# Reshaping a minibinder against a Rhodobacterales Tat pathway signal sequence domain protein

The target is a Tat pathway signal sequence domain protein from Rhodobacterales, possibly just one domain of it: MLLGQEGAAQAAPSISVEMNQIQQHEGACQLTFMLRNTLESDIATLVFETVLLTKDGAVNRLTLFDMRDVPSGTPRVRQFNVPALACVDLGQVLINGVAECSGNALDAQTCIQALQFPSRIDVEILG

The starting binder has 64 residues: GLTLEDQIRLMKQFLEENPDYFPRKFERFLKENGGASEDDILDFIKKAIKMVLSFFEKVFKRFN

A model of the two together, with the target as the first chain:
């Protein structure tokens, strides 16, 4: 509980997009992201221009990851099944840009400035 | 770098794997903008296409 303690560690408002898990399914690699929005505005739509890179850094494919809505203070888990991808071949996820970020006082530029890409696993998000 | 053949392959794959993005985005636009004019609809479609083309151009420039 945050009680407004002086000197309490309060992170700057951000949009955290965590690489949470990858899991091999039959015919697809499933990517799981955990999103946390600590801005004051709800994000109505968040879409990433995404490049999946191989372990050697070569371009595997271009895709869009539609994270949908990310309300302020409410975490969201978003999963994407990437067809015809062996998870062992996935090296990194490159967020090449923000195709859409909408909401009160939000646009692609303001969202880019607030984005953070932590990872819990050995696949990093570059962006 | 990415050859022209690589670029065409990546674009085809994108279209095959993201078939619902534009229809779903368009449906959302119509729900949120009841009473949108024909010009507003055309503007939306043009912007959506330009976004995807810009995405391709940025990646191909970056990796070429």
């Amino acid at each position: 509980m945050l009680l407004g303690q002086e000197g309490a560690a309060q992170a700057a408002p951000s949009i955290s997009v965590e690489m949470n898990q990858i899991q091999q399914h039959e015919g697809a690699c499933q990517l799981t992201f955990m999103l946390r929005n600590t801005l004051e505005s709800d994000i109505a739509t968040l879409v990433f221009e995404t490049v999946l890179l191989t372990k050697d850094g070569a371009v595997n494919r271009l895709t869009l990851f539609d994270m949908r809505d990310v309300p302020s203070g409410t975490p969201r888990v978003r999963q994407f099944n990437v067809p015809a991808l062996a998870c062992v071949d996935l090296g990194q996820v490159l967020i090449n840009g923000v195709a859409e970020c909408s909401g009160n006082a939000l646009d692609a530029q303001t969202c880019i400035q607030a984005l953070q890409f932590p990872s819990r696993i050995d696949v990093e998000i570059l962006g | 770098g990415l050859t022209l053949e690589d670029q065409i392959r990546l674009m085809k794959q994108f279209l095959e794997e993201n078939p619902d993005y534009f229809p779903r985005k368009f449906e959302r636009f119509l729900k949120e903008n009841g009473g949108a004019s024909e010009d507003d609809i055309l503007d939306f479609i043009k912007k959506a296409i330009k976004m995807v083309l810009s995405f391709f151009e940025k990646v191909f420039k970056r990796f070429n």

The site is formed mostly by the target's strands. Its hydrophobic residues include Val47, Val51, Leu53, Leu62, Leu64 and Leu94, with Val59 in a loop. Among and around them lie the polar Thr63 and Asn96 and the charged Glu49, Arg61, Asp66, Arg68 and Glu100. The binder meets this surface with two helices.

Every structure and binding effect described here is calculated, and none comes from an experiment. All changes are made in the binder, and each variant is compared with its parent, the best design up to that point.

## Leucine 4 to glutamate, lysine 50 to glutamate, lysine 58 to arginine

Together, these changes leave predicted affinity about the same, and the parent stays. Positions 4 and 50 have no stable contact with the target before or after. In helix 2, Arg58 forms the same salt bridge to the target's Glu49 that lysine does, so either positive side chain appears to serve.

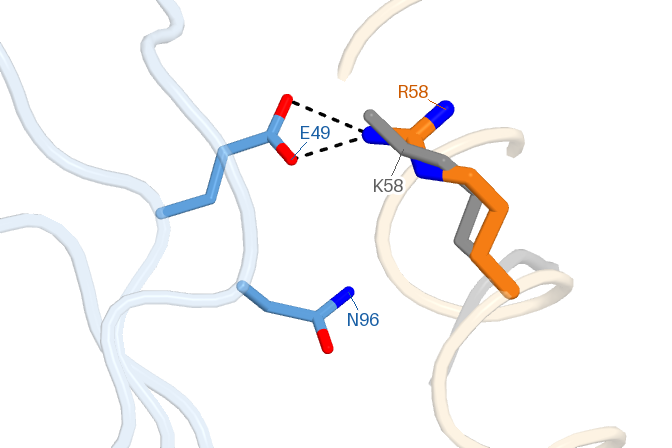
Lysine 58 to arginine beside the target's Glu49 and Asn96, with the old side chain in gray, the new in orange and target residues in blue. Throughout, dashed lines are the polar contacts of just the one model drawn; the text counts only contacts that most of the models share.

## Leucine 10 to phenylalanine

This variant is far less likely to bind, by the model, and is discarded. In the parent, Leu10 of helix 1 rests against the target's Val59 and Leu62. With phenylalanine, the model finds no reliable placement for the binder. The rigid ring may be too bulky here, even though it is also hydrophobic.

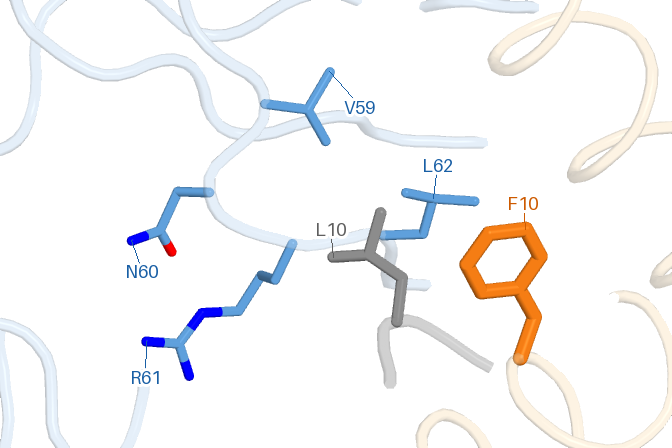
Leucine 10 to phenylalanine, overlaid on the parent's pose, with target residues Val59, Asn60, Arg61 and Leu62.

## Glycine 34 to proline

Predicted affinity decreases sharply, so the parent is retained. Position 34 lies in the loop between the helices and reaches the target in neither form. Elsewhere, the binder's Leu2 and Leu10 lose their hydrophobic contacts, and its Arg24 comes close to the like-charged target Arg68. Proline restricts the backbone, which may disturb how the helices sit in this parent.

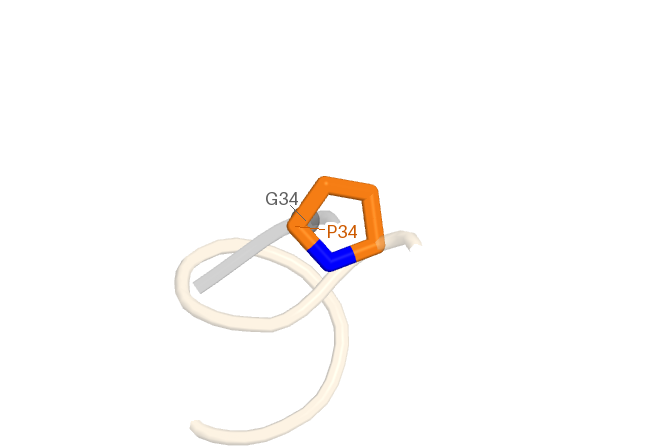
Glycine 34 to proline, with no target residue near enough to show.

## Lysine 50 to glutamate, lysine 58 to arginine, arginine 62 to lysine

The combination is a better predicted binder and becomes the parent. Glu50 makes no lasting contact, and Arg58 preserves the bridge to the target's Glu49. Lys62 keeps arginine's hydrogen bond to target Asn96 but gives up its contact with Leu94. These contacts do not explain the gain.

The changes at 50 and 58 were neutral alongside glutamate 4, which hints at a role for Lys62, but no variant isolates it.

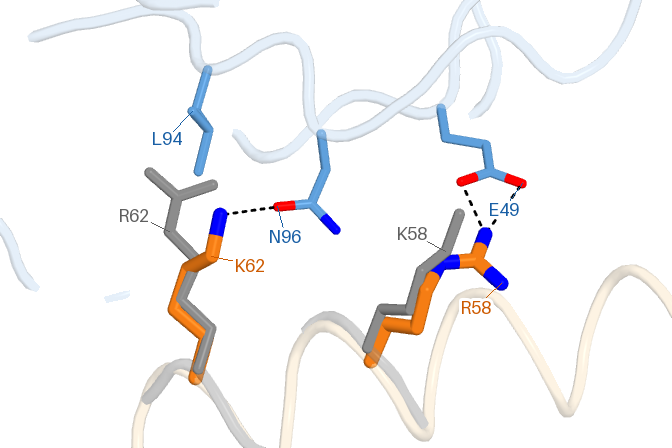
Arginine 62 to lysine and lysine 58 to arginine, with the target's Glu49, Leu94 and Asn96.

## Arginine 28 to glutamine, phenylalanine 55 to asparagine, arginine 58 to histidine

The result is a much poorer predicted binder and is not kept. The parent's Phe55 lies across the target's Glu49, Thr50, Leu62 and Leu64, whereas the small, polar asparagine reaches only Leu64 and Ala99. Gln28 gives up a salt bridge to target Glu100 and merely grazes Thr45. His58 hydrogen-bonds to Glu49 in place of a salt bridge.

The binder shifts and gains hydrogen bonds to target Leu62 and Thr63, which apparently cannot make up for the lost packing and charge pairs.

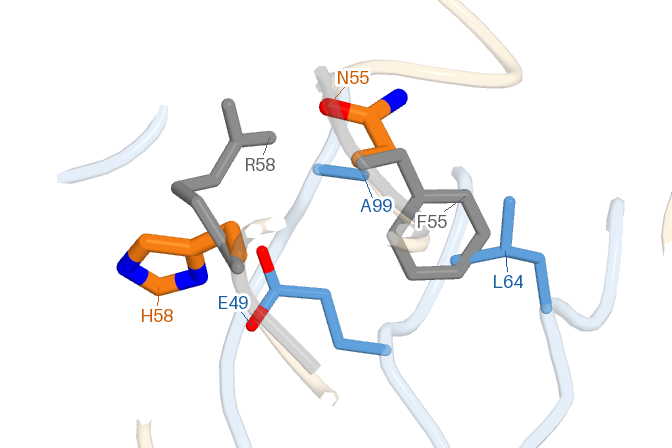
Phenylalanine 55 to asparagine and arginine 58 to histidine, with the old binder overlaid on the new pose, near target Glu49, Leu64 and Ala99.

## Glutamine 7 to lysine

Predicted affinity holds roughly steady, and the parent remains. Neither side chain at this helix 1 position engages the target, so the added charge has no partner there. The binder's Phe55 gains a contact with target Val51, while its Leu2 loses one with target Val59.

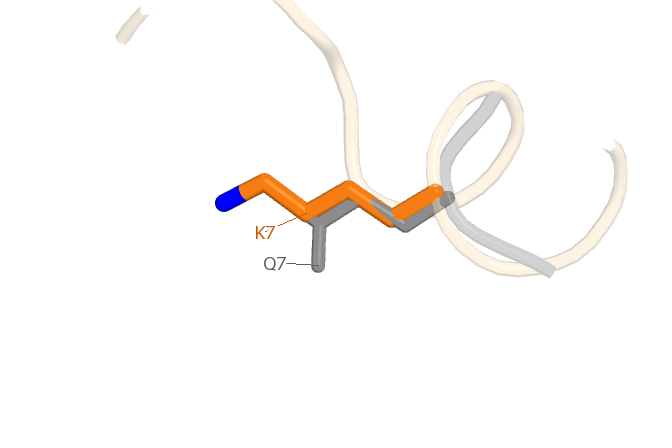
Glutamine 7 to lysine, with no target residue in range.

## Leucine 10 to methionine, arginine 28 to threonine, valine 59 to leucine

By the model, this variant is much less likely to bind, and it is set aside. Met10 still touches the target's Val59. Thr28, short and uncharged, loses the bridge to target Glu100. The binder's Leu59 keeps valine's contacts with target Val51 and Leu62 but trades Asn96 for target Val59. The missing charge pair and the larger side chain within the interface are both plausible causes.

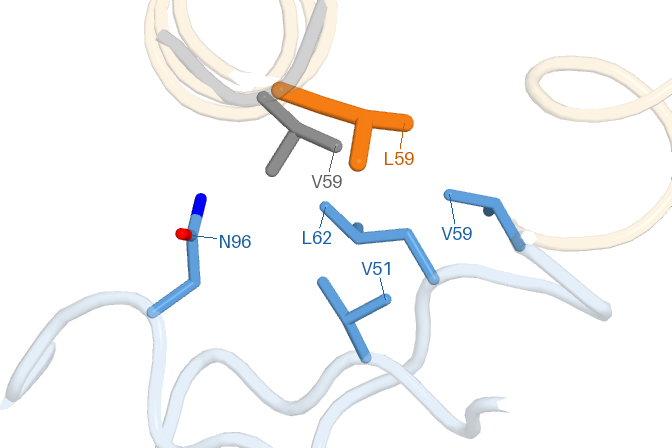
Valine 59 to leucine in the binder, among the target's Val51, Val59, Leu62 and Asn96.

## Proline 23 to lysine

Predicted affinity increases, and this variant is the new parent. Neither residue at position 23 contacts the target, but the nearby binder Tyr21 now leans against target Glu100. Proline lacks the backbone NH that helices use for hydrogen bonding, so replacing it may let this part of helix 1 settle more favorably.

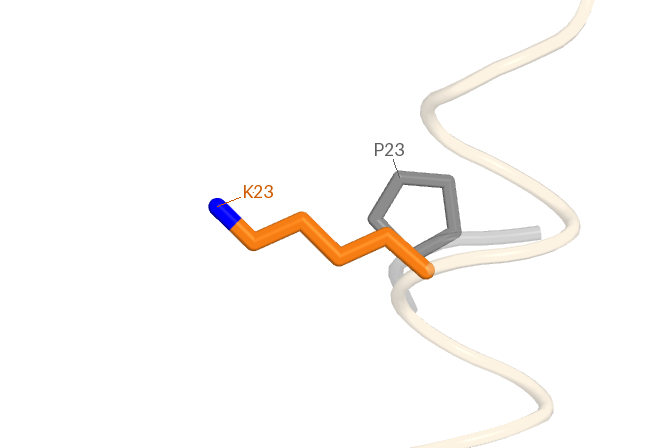
Proline 23 to lysine, with no target residue close by.

## Glycine 34 to proline, in the parent carrying Lys23

This time predicted affinity is essentially unchanged, and the proline is not adopted. The loop position still makes no target contact, although the binder's Tyr21 loses its packing against target Glu100. The same change was very costly in the starting design, so its effect seems to depend on the surrounding sequence.

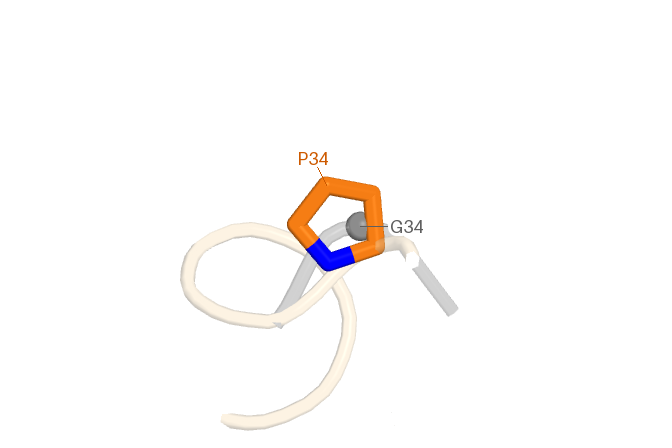
Glycine 34 to proline, without any target residue in reach.

## Glutamate 16 to arginine, phenylalanine 26 to leucine, asparagine 64 to serine

These changes make a poorer predicted binder and are dropped. None of the positions touches the target consistently, before or after. Yet the binder's Phe22 loses target Leu64, and its Tyr21 no longer rests against Glu100. One possibility is that Phe26 supports this stretch of helix 1, though it is not tested alone.

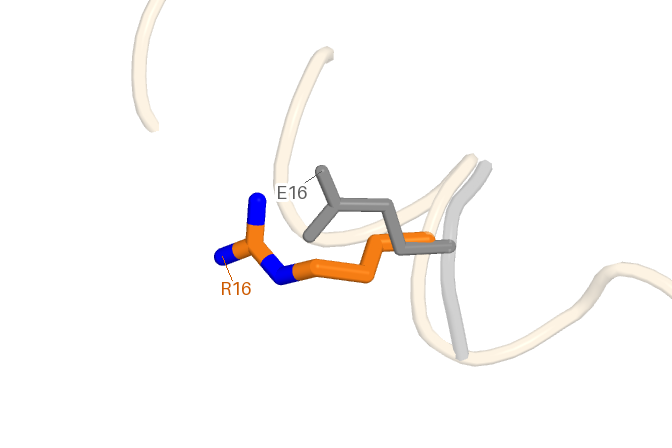
Glutamate 16 to arginine, with no target residue near enough to draw.

## Glutamine 7 to lysine, in the parent carrying Lys23

Again predicted affinity hardly moves, and the parent stands. Position 7 remains clear of the target. The binder's Leu10 gains target Leu62 while its Tyr21 loses packing against Glu100, showing that individual contacts can come and go with little net effect.

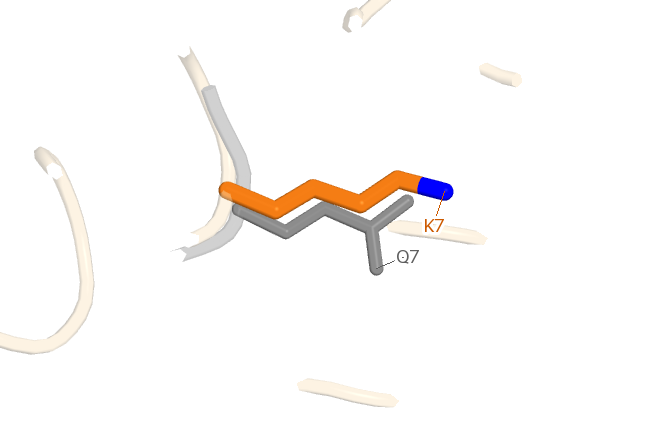
Glutamine 7 to lysine, with no neighboring target residue to show.

## Leucine 4 to glutamate, glutamate 38 to leucine, serine 54 to glycine

The variant is about as likely to bind as its parent, by the model, and does not replace it. Position 4 in helix 1 and positions 38 and 54 in helix 2 have no persistent target contacts in either design, which may explain the tolerance. The binder's Phe55 adds a contact with target Thr63, to no evident benefit.

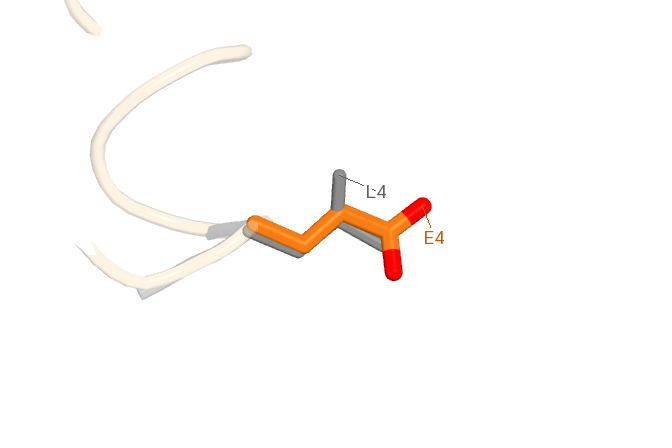
Leucine 4 to glutamate, with no target residue nearby.

## Phenylalanine 14 to leucine

Predicted affinity decreases, and Phe14 is kept. Its ring, on helix 1, lies against the target's Thr63 and Leu64. Leucine reaches both and adds Leu62, but other contacts slip: binder Leu2 with target Val59, Tyr21 with Glu100, and binder Val59 with Asn96. The larger, flat ring may seat the helices better. Touching more residues need not mean a better fit.

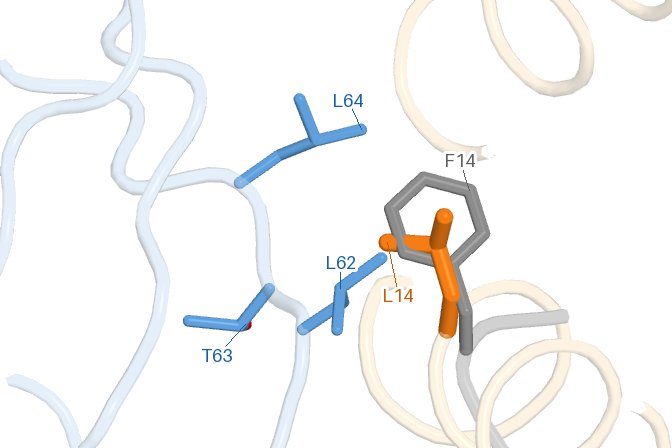
Phenylalanine 14 to leucine, against the target's Leu62, Thr63 and Leu64.

## Glutamate 17 to tyrosine, phenylalanine 56 to leucine, phenylalanine 63 to tyrosine

A large decrease in predicted affinity follows, and the parent is unchanged. Tyr17 still touches target Pro83 but cannot form glutamate's salt bridge to Arg61. Leu56 retains the contact with target Leu62. The binder's Phe63 nestles among target Leu53, Val59 and Leu94, while tyrosine keeps only Val59. Its hydroxyl may suit this hydrophobic patch poorly, though the lost bridge could matter as much.

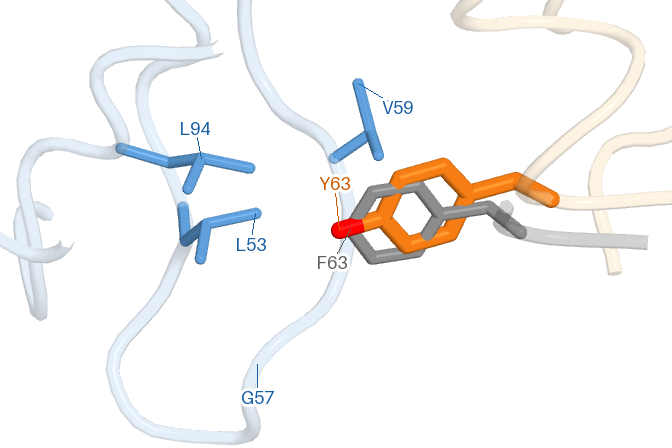
Phenylalanine 63 to tyrosine, with the target's Leu53, Gly57, Val59 and Leu94.

## Asparagine 18 to tryptophan, phenylalanine 55 to arginine, valine 59 to tyrosine

The model rates this variant far less likely to bind, and it goes no further. No dependable pose emerges, so only the old contacts can guide us. Asn18 hydrogen-bonds to target Thr63 and the backbone of Leu64, while the binder's Phe55 and Val59 both cover target Leu62. Large rings at 18 and 59 could crowd the interface, and Arg55 would put a charge against hydrophobic surface.

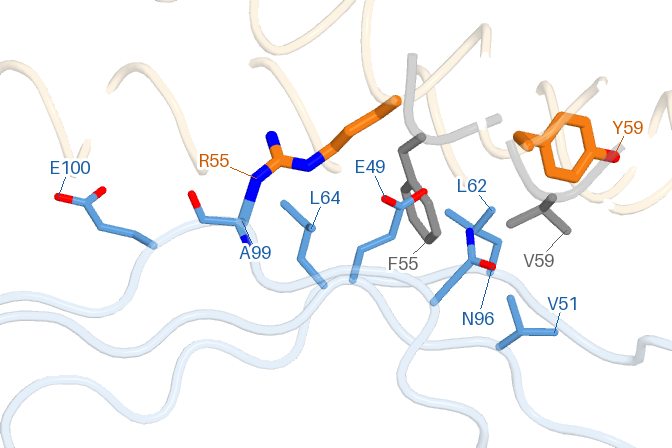
Phenylalanine 55 to arginine and valine 59 to tyrosine, with target residues including Glu49, Val51, Leu62, Leu64 and Asn96.

## Glutamine 13 to leucine, lysine 25 to arginine, arginine 28 to histidine

This is a far poorer predicted binder, so the parent carries on. Leu13 still lies against target Arg61, and Arg25 maintains the salt bridge to target Glu100. However, His28, shorter than arginine and mostly neutral, loses its bridge to Glu100, and the binder's Tyr21 loses both its hydrogen bond and its packing there. Weakening this cluster is a likely contributor.

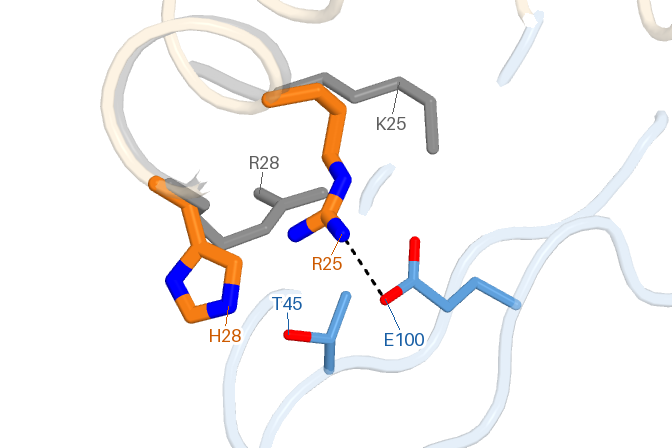
Lysine 25 to arginine and arginine 28 to histidine, with the target's Thr45 and Glu100.

## Glutamate 38 to leucine

There is no appreciable change in predicted affinity, and the parent keeps its glutamate. Neither residue at this helix 2 position holds a contact with the target, so the extra hydrophobic surface appears to go unused.

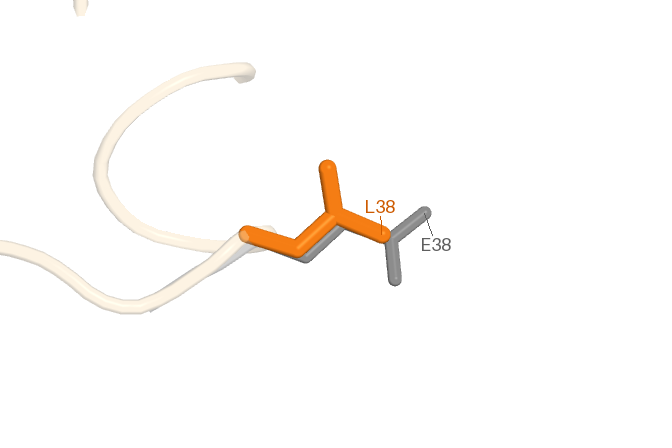
Glutamate 38 to leucine, with no target residue close enough to appear.

## Glutamate 17 to tyrosine, tyrosine 21 to lysine, lysine 62 to asparagine

Predicted affinity decreases steeply, and the variant is rejected. The model cannot place it with confidence. In the parent, Glu17 pairs with target Arg61, and Lys62 hydrogen-bonds to target Asn96. Tyr21 spreads over the target's Val47, Leu64, Asp66 and Glu100. Lysine might suit the acidic residues but lacks tyrosine's broad ring, and the shorter Asn62 may not reach its partner. The individual effects cannot be separated.

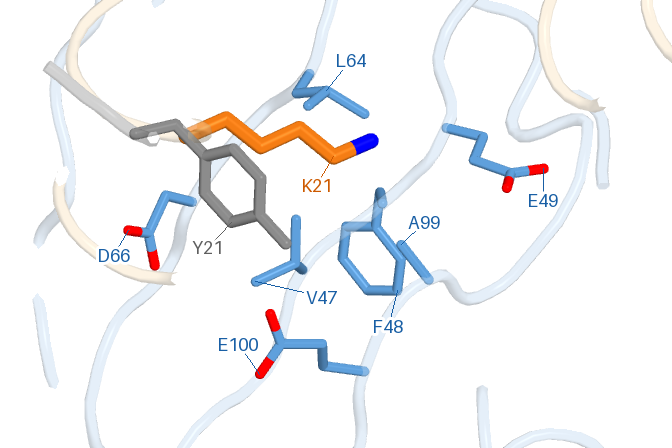
Tyrosine 21 to lysine, overlaid on the parent's pose, with target residues including Val47, Leu64, Asp66 and Glu100.

## The resulting design

The best design overall has this sequence: GLTLEDQIRLMKQFLEENPDYFKRKFERFLKENGGASEDDILDFIKKAIEMVLSFFERVFKKFN

It carries proline 23 to lysine, lysine 50 to glutamate, lysine 58 to arginine and arginine 62 to lysine. It is a far better predicted binder than the starting design, and its interface is modelled with confidence.

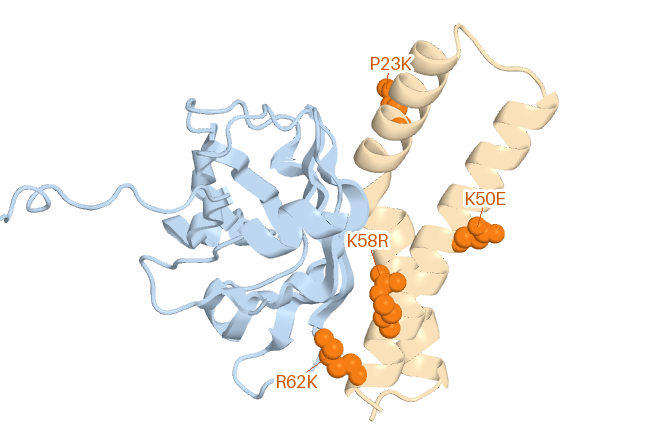
The final complex, with the target in pale blue, the binder in pale orange and the side chains that differ from the start as orange spheres.

## What this target wants from a binder

The predictions favor well-fitted hydrophobic side chains over the target's Val59, Leu62 and Leu64 and their neighbors. Single changes support leucine over phenylalanine at binder position 10, and phenylalanine over leucine at 14. The binder's Tyr21, Phe22, Phe55, Phe56, Val59 and Phe63 complete this surface, although the case for them rests on contacts and combined changes.

Around that surface, the predictions favor complementary polar groups. Binder Glu17 meets target Arg61, Arg24 meets Asp66, Lys25 and Arg28 meet Glu100, and lysine or arginine at 58 meets Glu49. Binder Asn18 and Lys62 supply hydrogen bonds to target Thr63 and Asn96, respectively. Away from the interface, lysine is preferred to proline at 23, while positions 7 and 38 tolerate the changes tried.

The model argues against a ring at binder position 10, and suggests caution with proline at 34. Polar replacements for Phe55 or Phe63, larger residues at 59, and loss of the charge at 17 or 28 are also best avoided: every variant containing one is a much poorer predicted binder, though always in company with other changes.